# Fitting an antibody to a DUF6894 surface

A surface that sets nonpolar side chains beside charged ones poses a chemical problem: a binder must cover the former while replacing the water it strips from the latter. This site adds a strand whose backbone offers hydrogen bonds. It belongs to a DUF6894 domain-containing protein from Alphaproteobacteria, and the binder is an antibody Fv.

Target sequence: MARYYFHLHDYVDVPDPEGQDLPDLAAAIAHAVQQARGLAGELIKETGRVVLSHRIDIEDADGAVLHTLRLADALSIEQ

Starting Fv: VH: QITLKESGPTLVKPTQTLTLTCTFSGFSDPDEPILASWIRQPPGKALEWLASIDEDDEKYNNPSLKSRLTVTKDTSKNQVVLTMTNMDPVDTATYYCARLLQLQPGGKVMDVWGQGTLVTVSS VL: DIQMTQSPSSLSTSVGDRVTITCRASQGILDFLAWYQQKPGKAPKLLIYAASSLQSGVASRFSGSGSGTDFTFTISSLQPEDVATYFCQQYVSVYYTFGQGTKLEIK

Predicted structure:
């Protein structure tokens, strides 16, 4: 178990002050994917716009970025 | 097609600072961002990742070498520069730059490599 | 720090033989694993990404499998041009790590 922090980098930065305890980085990535999908859904409902290049940085308790996830990485958009 | 070439000194003395330049060429899209890693390989040994710079110019250094490494990007010249301080004979290696390719559903891999440059640190 | 351990360190086998190389991660890395080929005196070349996906232009005799912590790289029928050192690499973290390499020779 370790505490992971999920910082959103949008047109404004939204820090995660609390974090979440998860088993490992693989679990943290799964959590970030769900978070990204939730955010994208809310943006579609609210504005109709999703900027696919916006990202979530997964940090450890020491502030080191371990993984970066773009909104595009969490979604599958087909024509 | 994108090609990469490392340039810089091949011989440095202990305690000196190494500066290596990676030059990207062959872009089909002039607006394509430059993402790069530096990797080294001592003769006959394993590959060791040193540092990366991403599309947002965020920098990541190998924690075992962190204070010795600086990576910068000059998009006007299509160049990525590695600076490594306080060189020691154990740092003798072939130094490679590689392009980072963003994958779906995530992560980046080193899909195009330069030919490498051997840097000898003589005591 | 995610450690990658390859086995074997070296092997020598005959043209036409099936080659198997394994890679173990010290923690779960999903399928964020790449395999590289490095021929003598040359830079590494990406062969496989996402544990099992062949990079464009890579011969079909190369394959990969696995997820989590245990991964396998296979050459179905060894060719003379496959003399090289093979490395696995995790890319689940922005702090990339490589396996120590497997040197493949032809007997």
């Amino acid at each position: 178990m370790a505490r992971y922090y999920f910082h959103l980098h949008d047109y404004v930065d939204v820090p995660d002050p609390e974090g979440q305890d998860l088993p490992d980085l693989a679990a943290a990535i799964a959590h970030a994917v769900q978070q990204a999908r939730g955010l994208a859904g809310e943006l579609i409902k609210e504005t109709g716009r999703v900027v696919l290049s916006h990202r979530i940085d997964i940090e450890d308790a020491d502030g080191a970025v371990l993984h970066t996830l773009r909104l595009a990485d969490a979604l599958s958009i087909e024509q | 097609q994108i090609t990469l070439k490392e340039s810089g000194p091949t011989l440095v003395k202990p305690t000196q600072t190494l500066t290596l330049t990676c030059t990207f060429s062959g872009f089909s899209d002039p607006d394509e961002p430059i993402l790069a890693s530096w990797i080294r390989q001592p003769p006959g040994k394993a590959l060791e990742w040193l540092a990366s710079i991403d599309e947002d110019d965020e920098k990541y250094n190998n924690p075992s070498l962190k204070s010795r490494l600086t990576v910068t990007k000059d998009t006007s010249k299509n160049q990525v520069v590695l600076t490594m301080t306080n060189m020691d004979p154990v740092d003798t290696a072939t130094y490679y730059c590689a392009r980072l390719l963003q994958l779906q559903p995530g992560g980046k891999v080193m899909d195009v490599w330069g030919q490498g440059t051997l840097v000898t640190v003589s005591s | 720090d995610i450690q990658m351990t390859q086995s074997p360190s070296s092997l020598s086998t005959s043209v036409g033989d099936r080659v198997t190389i394994t890679c173990r991660a010290s923690q779960g890395i999903l399928d964020f694993l790449a395999w590289y080929q490095q021929k003598p005196g040359k830079a590494p070349k990406l062969l496989i990404y996402a544990a099992s996906s062949l990079q464009s232009g890579v011969a079909s005799r190369f394959s990969g499998s696995g997820s989590g912590t245990d991964f396998t790289f296979t050459i179905s029928s060894l060719q003379p041009e496959d003399v090289a050192t093979y490395f696995c690499q995790q890319y689940v973290s922005v702090y990339y790590t490589f396996g120590q390499g497997t040197k493949l020779e032809i007997k």

All structures and effects here are computed rather than measured, and real binding may differ. Numbering is sequential along each chain, and antibody residues are marked heavy or light.

Initially, the light chain meets target helix residues L25, A26 and I29 and the stretch from V65 to H67. Acidic residues of heavy CDR-H2 pair with target R55 and R70, and heavy CDR-H3 reaches target D73.

## The light-chain contacts and CDR-H3

The first mutant is light V92->I, in CDR-L3. The valine rests against target L25 and has a backbone hydrogen bond to H67. Predicted affinity rises. Isoleucine keeps these contacts and also reaches target A26 and I29, so its extra carbon probably buries more of the nonpolar helix face. This becomes the working design.

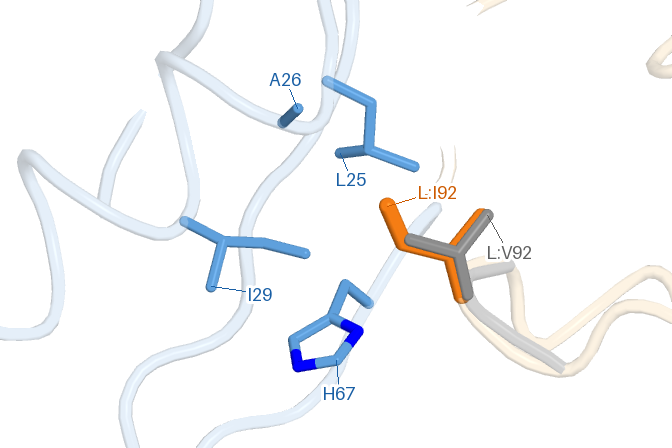
Light V92->I beside target L25, A26, I29 and H67, with the old side chain gray, the new one orange and target residues blue. These views use one predicted model apiece and draw its polar contacts as dashes; only those that persist from model to model count as bonds in the text.

Next door, light S93->I replaces a serine that hydrogen-bonds to the backbone of target L66. The mutant is predicted to bind far worse. No reliable complex emerges, but a branched hydrocarbon cannot supply the hydroxyl's bond and may crowd the strand.

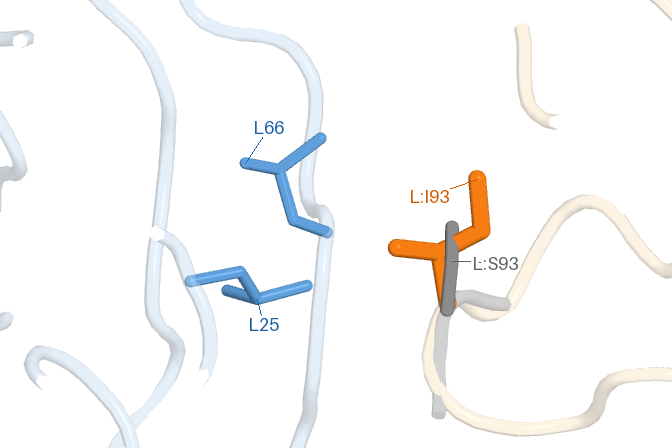
Light S93->I with target L25 and L66.

Heavy G106->A + light F32->Y changes a CDR-H3 glycine that grazes target D73 and a CDR-L1 ring lying against target I29 and H67. The modelled interaction gets weaker. Alanine now contacts D73, while tyrosine keeps H67 but loses I29. Reduced nonpolar packing or a methyl beside a carboxylate could be responsible; the pair cannot distinguish them.

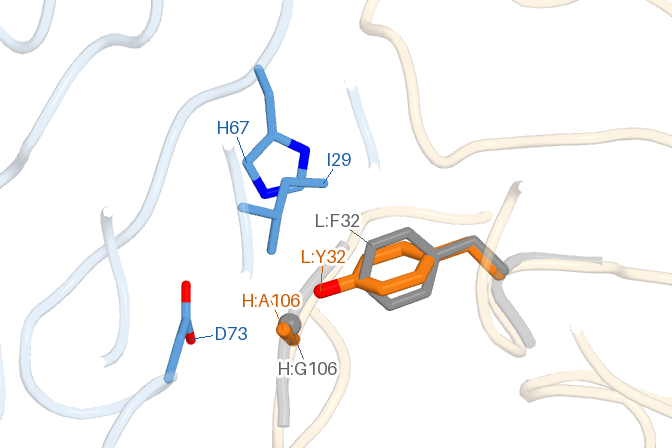
Heavy G106->A + light F32->Y with target I29, H67 and D73.

In heavy K108->L + light I92->L, the CDR-H3 lysine sits near the similarly charged target R70, and the isoleucine covers the target helix. Predicted affinity falls sharply, and the antibody cannot be placed with confidence. Leucine's different branching may fit the helix poorly, or the lysine may support its own loop.

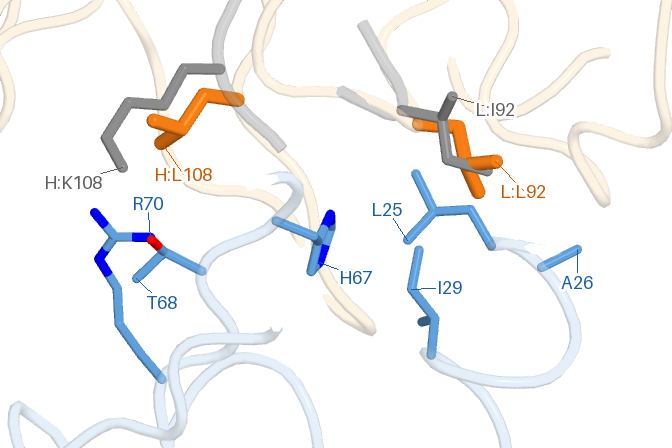
Heavy K108->L + light I92->L with target L25, A26, I29, H67, T68 and R70.

Light S93->D returns to the serine bonded to the target L66 backbone. This mutation is expected to reduce affinity. Aspartate touches L66 without that hydrogen bond, plausibly because a carboxylate, unlike a hydroxyl, cannot donate one.

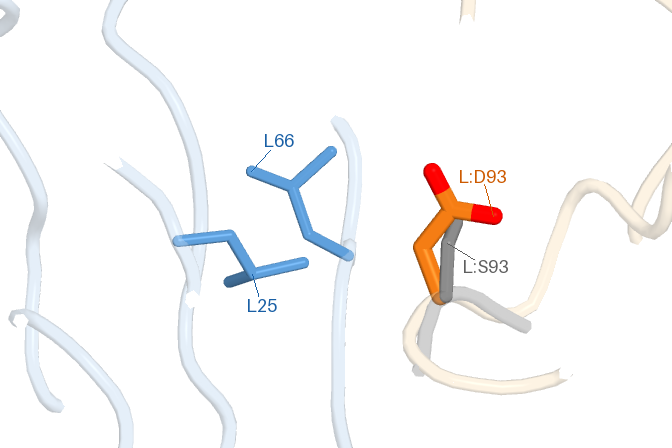
Light S93->D with target L25 and L66.

## Light CDR-L2 and CDR-L1

Light Q55->H alters a CDR-L2 residue with no persistent target contact. The mutant is expected to be a stronger binder and becomes the working design. Histidine makes no lasting contact either, and the salt bridge from heavy D56 to target R70 disappears. The contacts do not explain the gain.

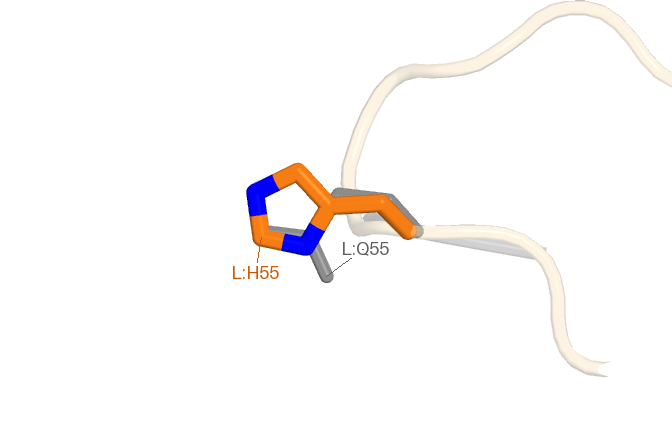
Light Q55->H, with no target residue near enough to draw.

Light Q27->G + light F32->T shrinks two CDR-L1 residues: a glutamine that brushes target D24 and L25, and the ring against target H67. The modelled interaction gets much weaker. Neither replacement holds a target contact, although heavy P105 and G106 now engage target D73. Losing the aromatic packing is a likely cause, but glycine may also loosen the loop.

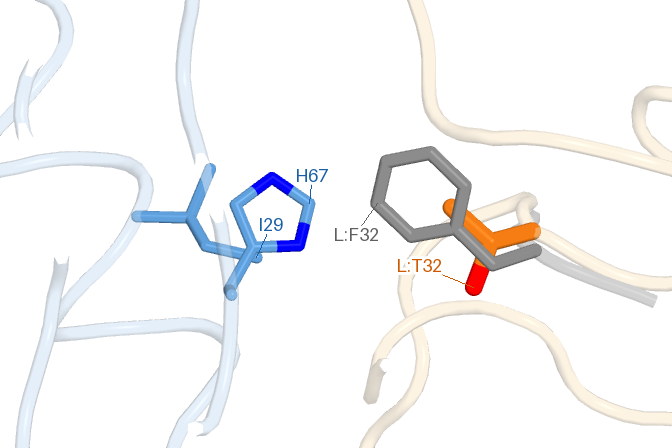
Light F32->T with target I29 and H67.

## Heavy CDR-H2, CDR-H3 and the target helix

Heavy E58->R + heavy P105->N replaces residues in only marginal contact with target R55 and D73, respectively. Together they are expected to enhance affinity, and both enter the working design. Though close to the positive R55, arginine forms a salt bridge with target D57 and a hydrogen bond to T68, while asparagine stays marginal. Heavy L103 gains a backbone hydrogen bond to target R70, and heavy Y60 and light Y95 lose their hold on target V65. The arginine's long reach to new partners seems the likelier explanation, though this mutant does not isolate it.

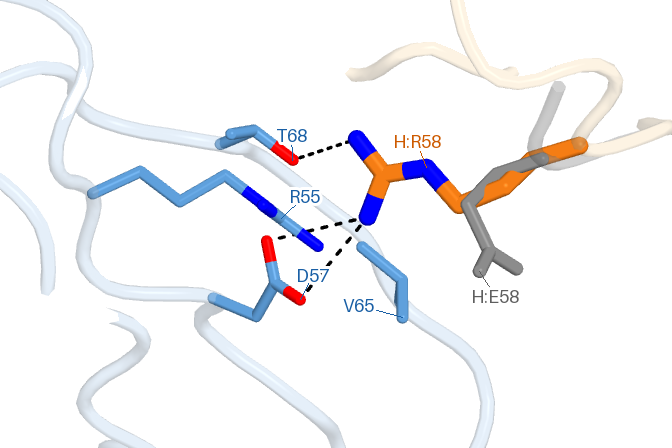
Heavy E58->R with target R55, D57, V65 and T68.

Light I92->K puts a charge where isoleucine meets target L25, A26 and I29. The result is expected to be a much weaker binder. The antibody docks differently, with lysine making a salt bridge and a backbone hydrogen bond to target D13. Presumably the nonpolar patch offers nothing to compensate a buried charge.

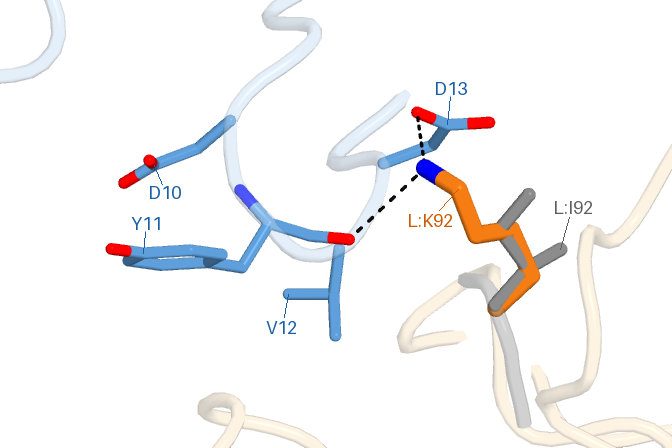
Light I92->K with target D10, Y11, V12 and D13, the old binder laid onto the new pose.

Heavy Y60->F removes the hydroxyl from a CDR-H2 ring that skims target V65. Predicted affinity is about the same. Phenylalanine settles against V65, suggesting that the hydroxyl is dispensable and the added packing worth little. Tyrosine stays.

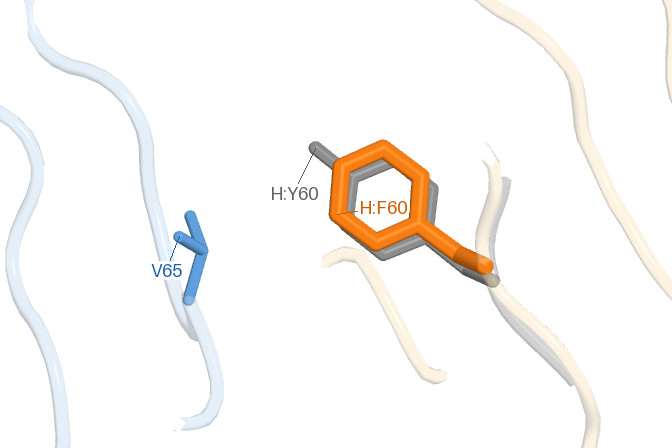
Heavy Y60->F with target V65.

Heavy N105->H changes the residue at the fringe of target D73. The modelled interaction hardly changes, and asparagine is retained. Histidine is just as peripheral, which probably explains the tolerance.

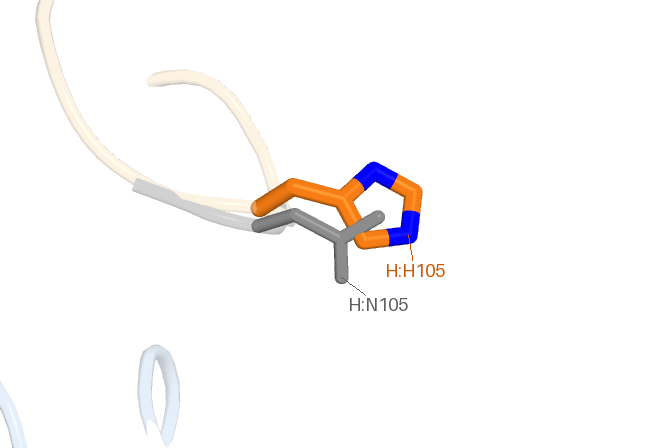
Heavy N105->H, with no target residue near enough to draw.

## Along the target strands

Light V94->L enlarges a residue that lies against target L66 and pairs with it backbone to backbone. The mutant is predicted to bind about equally well. Leucine preserves both interactions and adds target V65 and H67, apparently to little benefit.

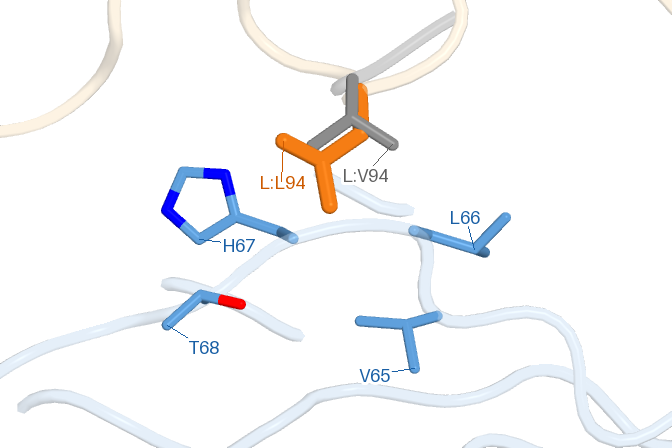
Light V94->L with target V65, L66, H67 and T68.

Light V94->I offers another shape at the same contact with target L66. Predicted affinity again holds level, so valine remains. Isoleucine makes the same contacts as leucine. The backbone bond, common to all three residues, may matter more than the extra carbon.

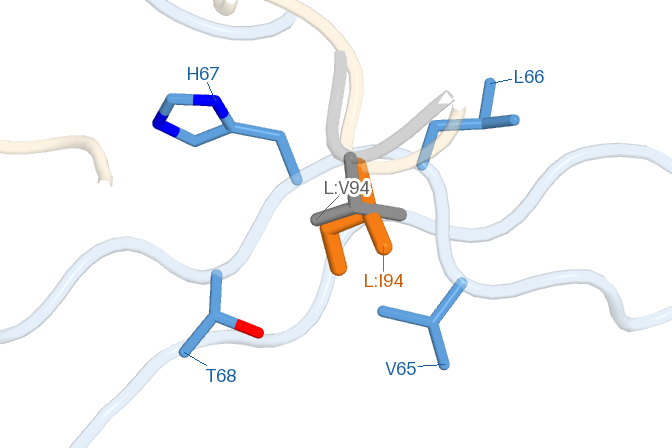
Light V94->I with target V65, L66, H67 and T68.

Light S93->Y + light V94->Y replaces that valine and the adjacent serine, which now only grazes target L25 and L66. Predicted affinity falls steeply. No dependable binding arrangement is found; adjacent bulky rings may keep the backbones from pairing.

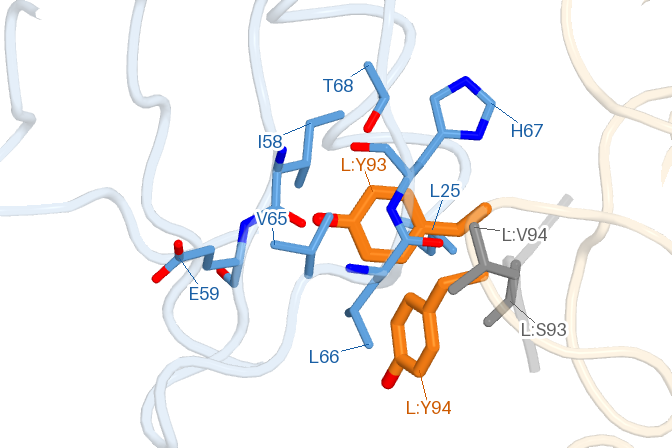
Light S93->Y + light V94->Y laid onto the earlier pose, with target L25, I58, E59, V65, L66, H67 and T68.

Heavy R58->W exchanges the arginine bonded to target D57 and T68 for an aromatic residue. This mutant is predicted to bind worse. Tryptophan lies against target H9 and V65, heavy Y60 and light Y95 regain V65, and heavy D54 pairs with target R55. These gains seemingly fail to replace the arginine's polar bonds.

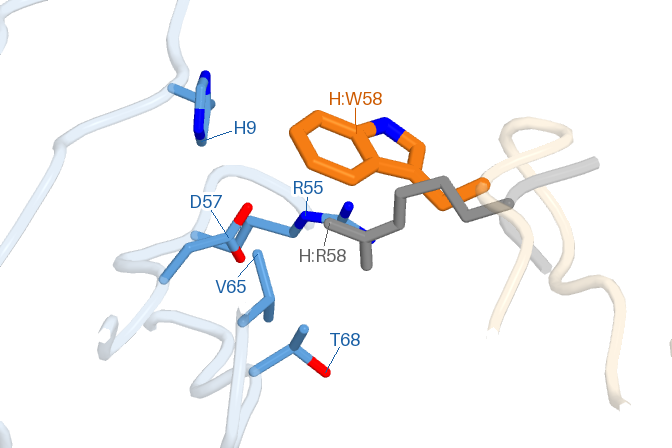
Heavy R58->W with target H9, R55, D57, V65 and T68.

Heavy R58->W + light S93->M removes the same arginine along with the serine near target L25 and L66. The modelled interaction gets far weaker, leaving no trustworthy complex to inspect. Since tryptophan alone costs less, methionine probably adds to the damage, perhaps by crowding the strand.

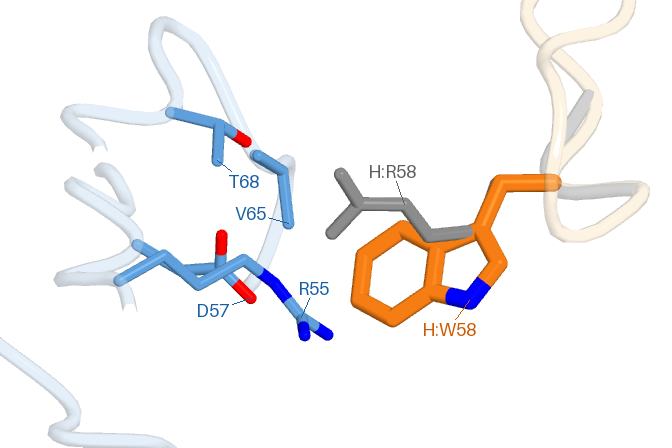
Heavy R58->W in the double mutant, laid onto the earlier pose, with target R55, D57, V65 and T68.

## The whole interface

The best design in the series carries light V92->I + light Q55->H + heavy E58->R + heavy P105->N. It is predicted to bind far better than the start, with a confidently modelled interface.

Final Fv: VH: QITLKESGPTLVKPTQTLTLTCTFSGFSDPDEPILASWIRQPPGKALEWLASIDEDDRKYNNPSLKSRLTVTKDTSKNQVVLTMTNMDPVDTATYYCARLLQLQNGGKVMDVWGQGTLVTVSS VL: DIQMTQSPSSLSTSVGDRVTITCRASQGILDFLAWYQQKPGKAPKLLIYAASSLHSGVASRFSGSGSGTDFTFTISSLQPEDVATYFCQQYISVYYTFGQGTKLEIK

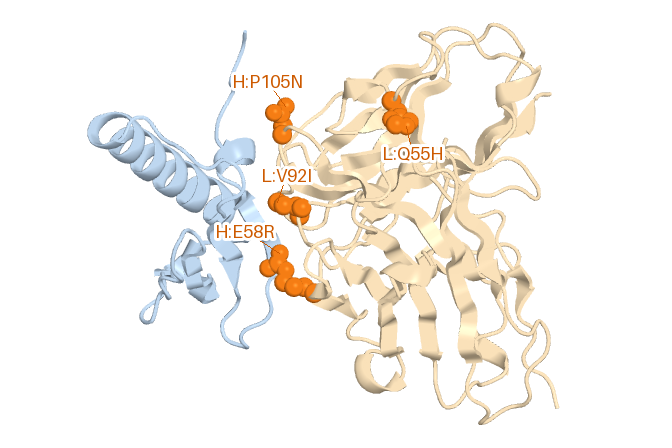
The final complex, with the target pale blue, the binder pale orange and side chains that differ from the start as orange spheres.

The predictions favor nonpolar cover for the target helix, supplied by light L30 and I92, and phenylalanine at light 32 against target H67. Along the strand, they favor a small serine at light 93 and an aliphatic residue at light 94 that preserves backbone pairing with target L66, with light Y95 packed alongside. On the charged side, they prefer arginine at heavy 58, reaching target D57 and T68. Heavy Q102 lies against target R70, while heavy L103 and G106 make backbone hydrogen bonds to target R70 and D73.

Heavy 60 and 105 tolerate the single replacements tried. The changes to avoid, by these predictions, are a positive charge at light 92, a bulky or acidic residue at light 93, and trading the polar bonds of heavy R58 for aromatic packing.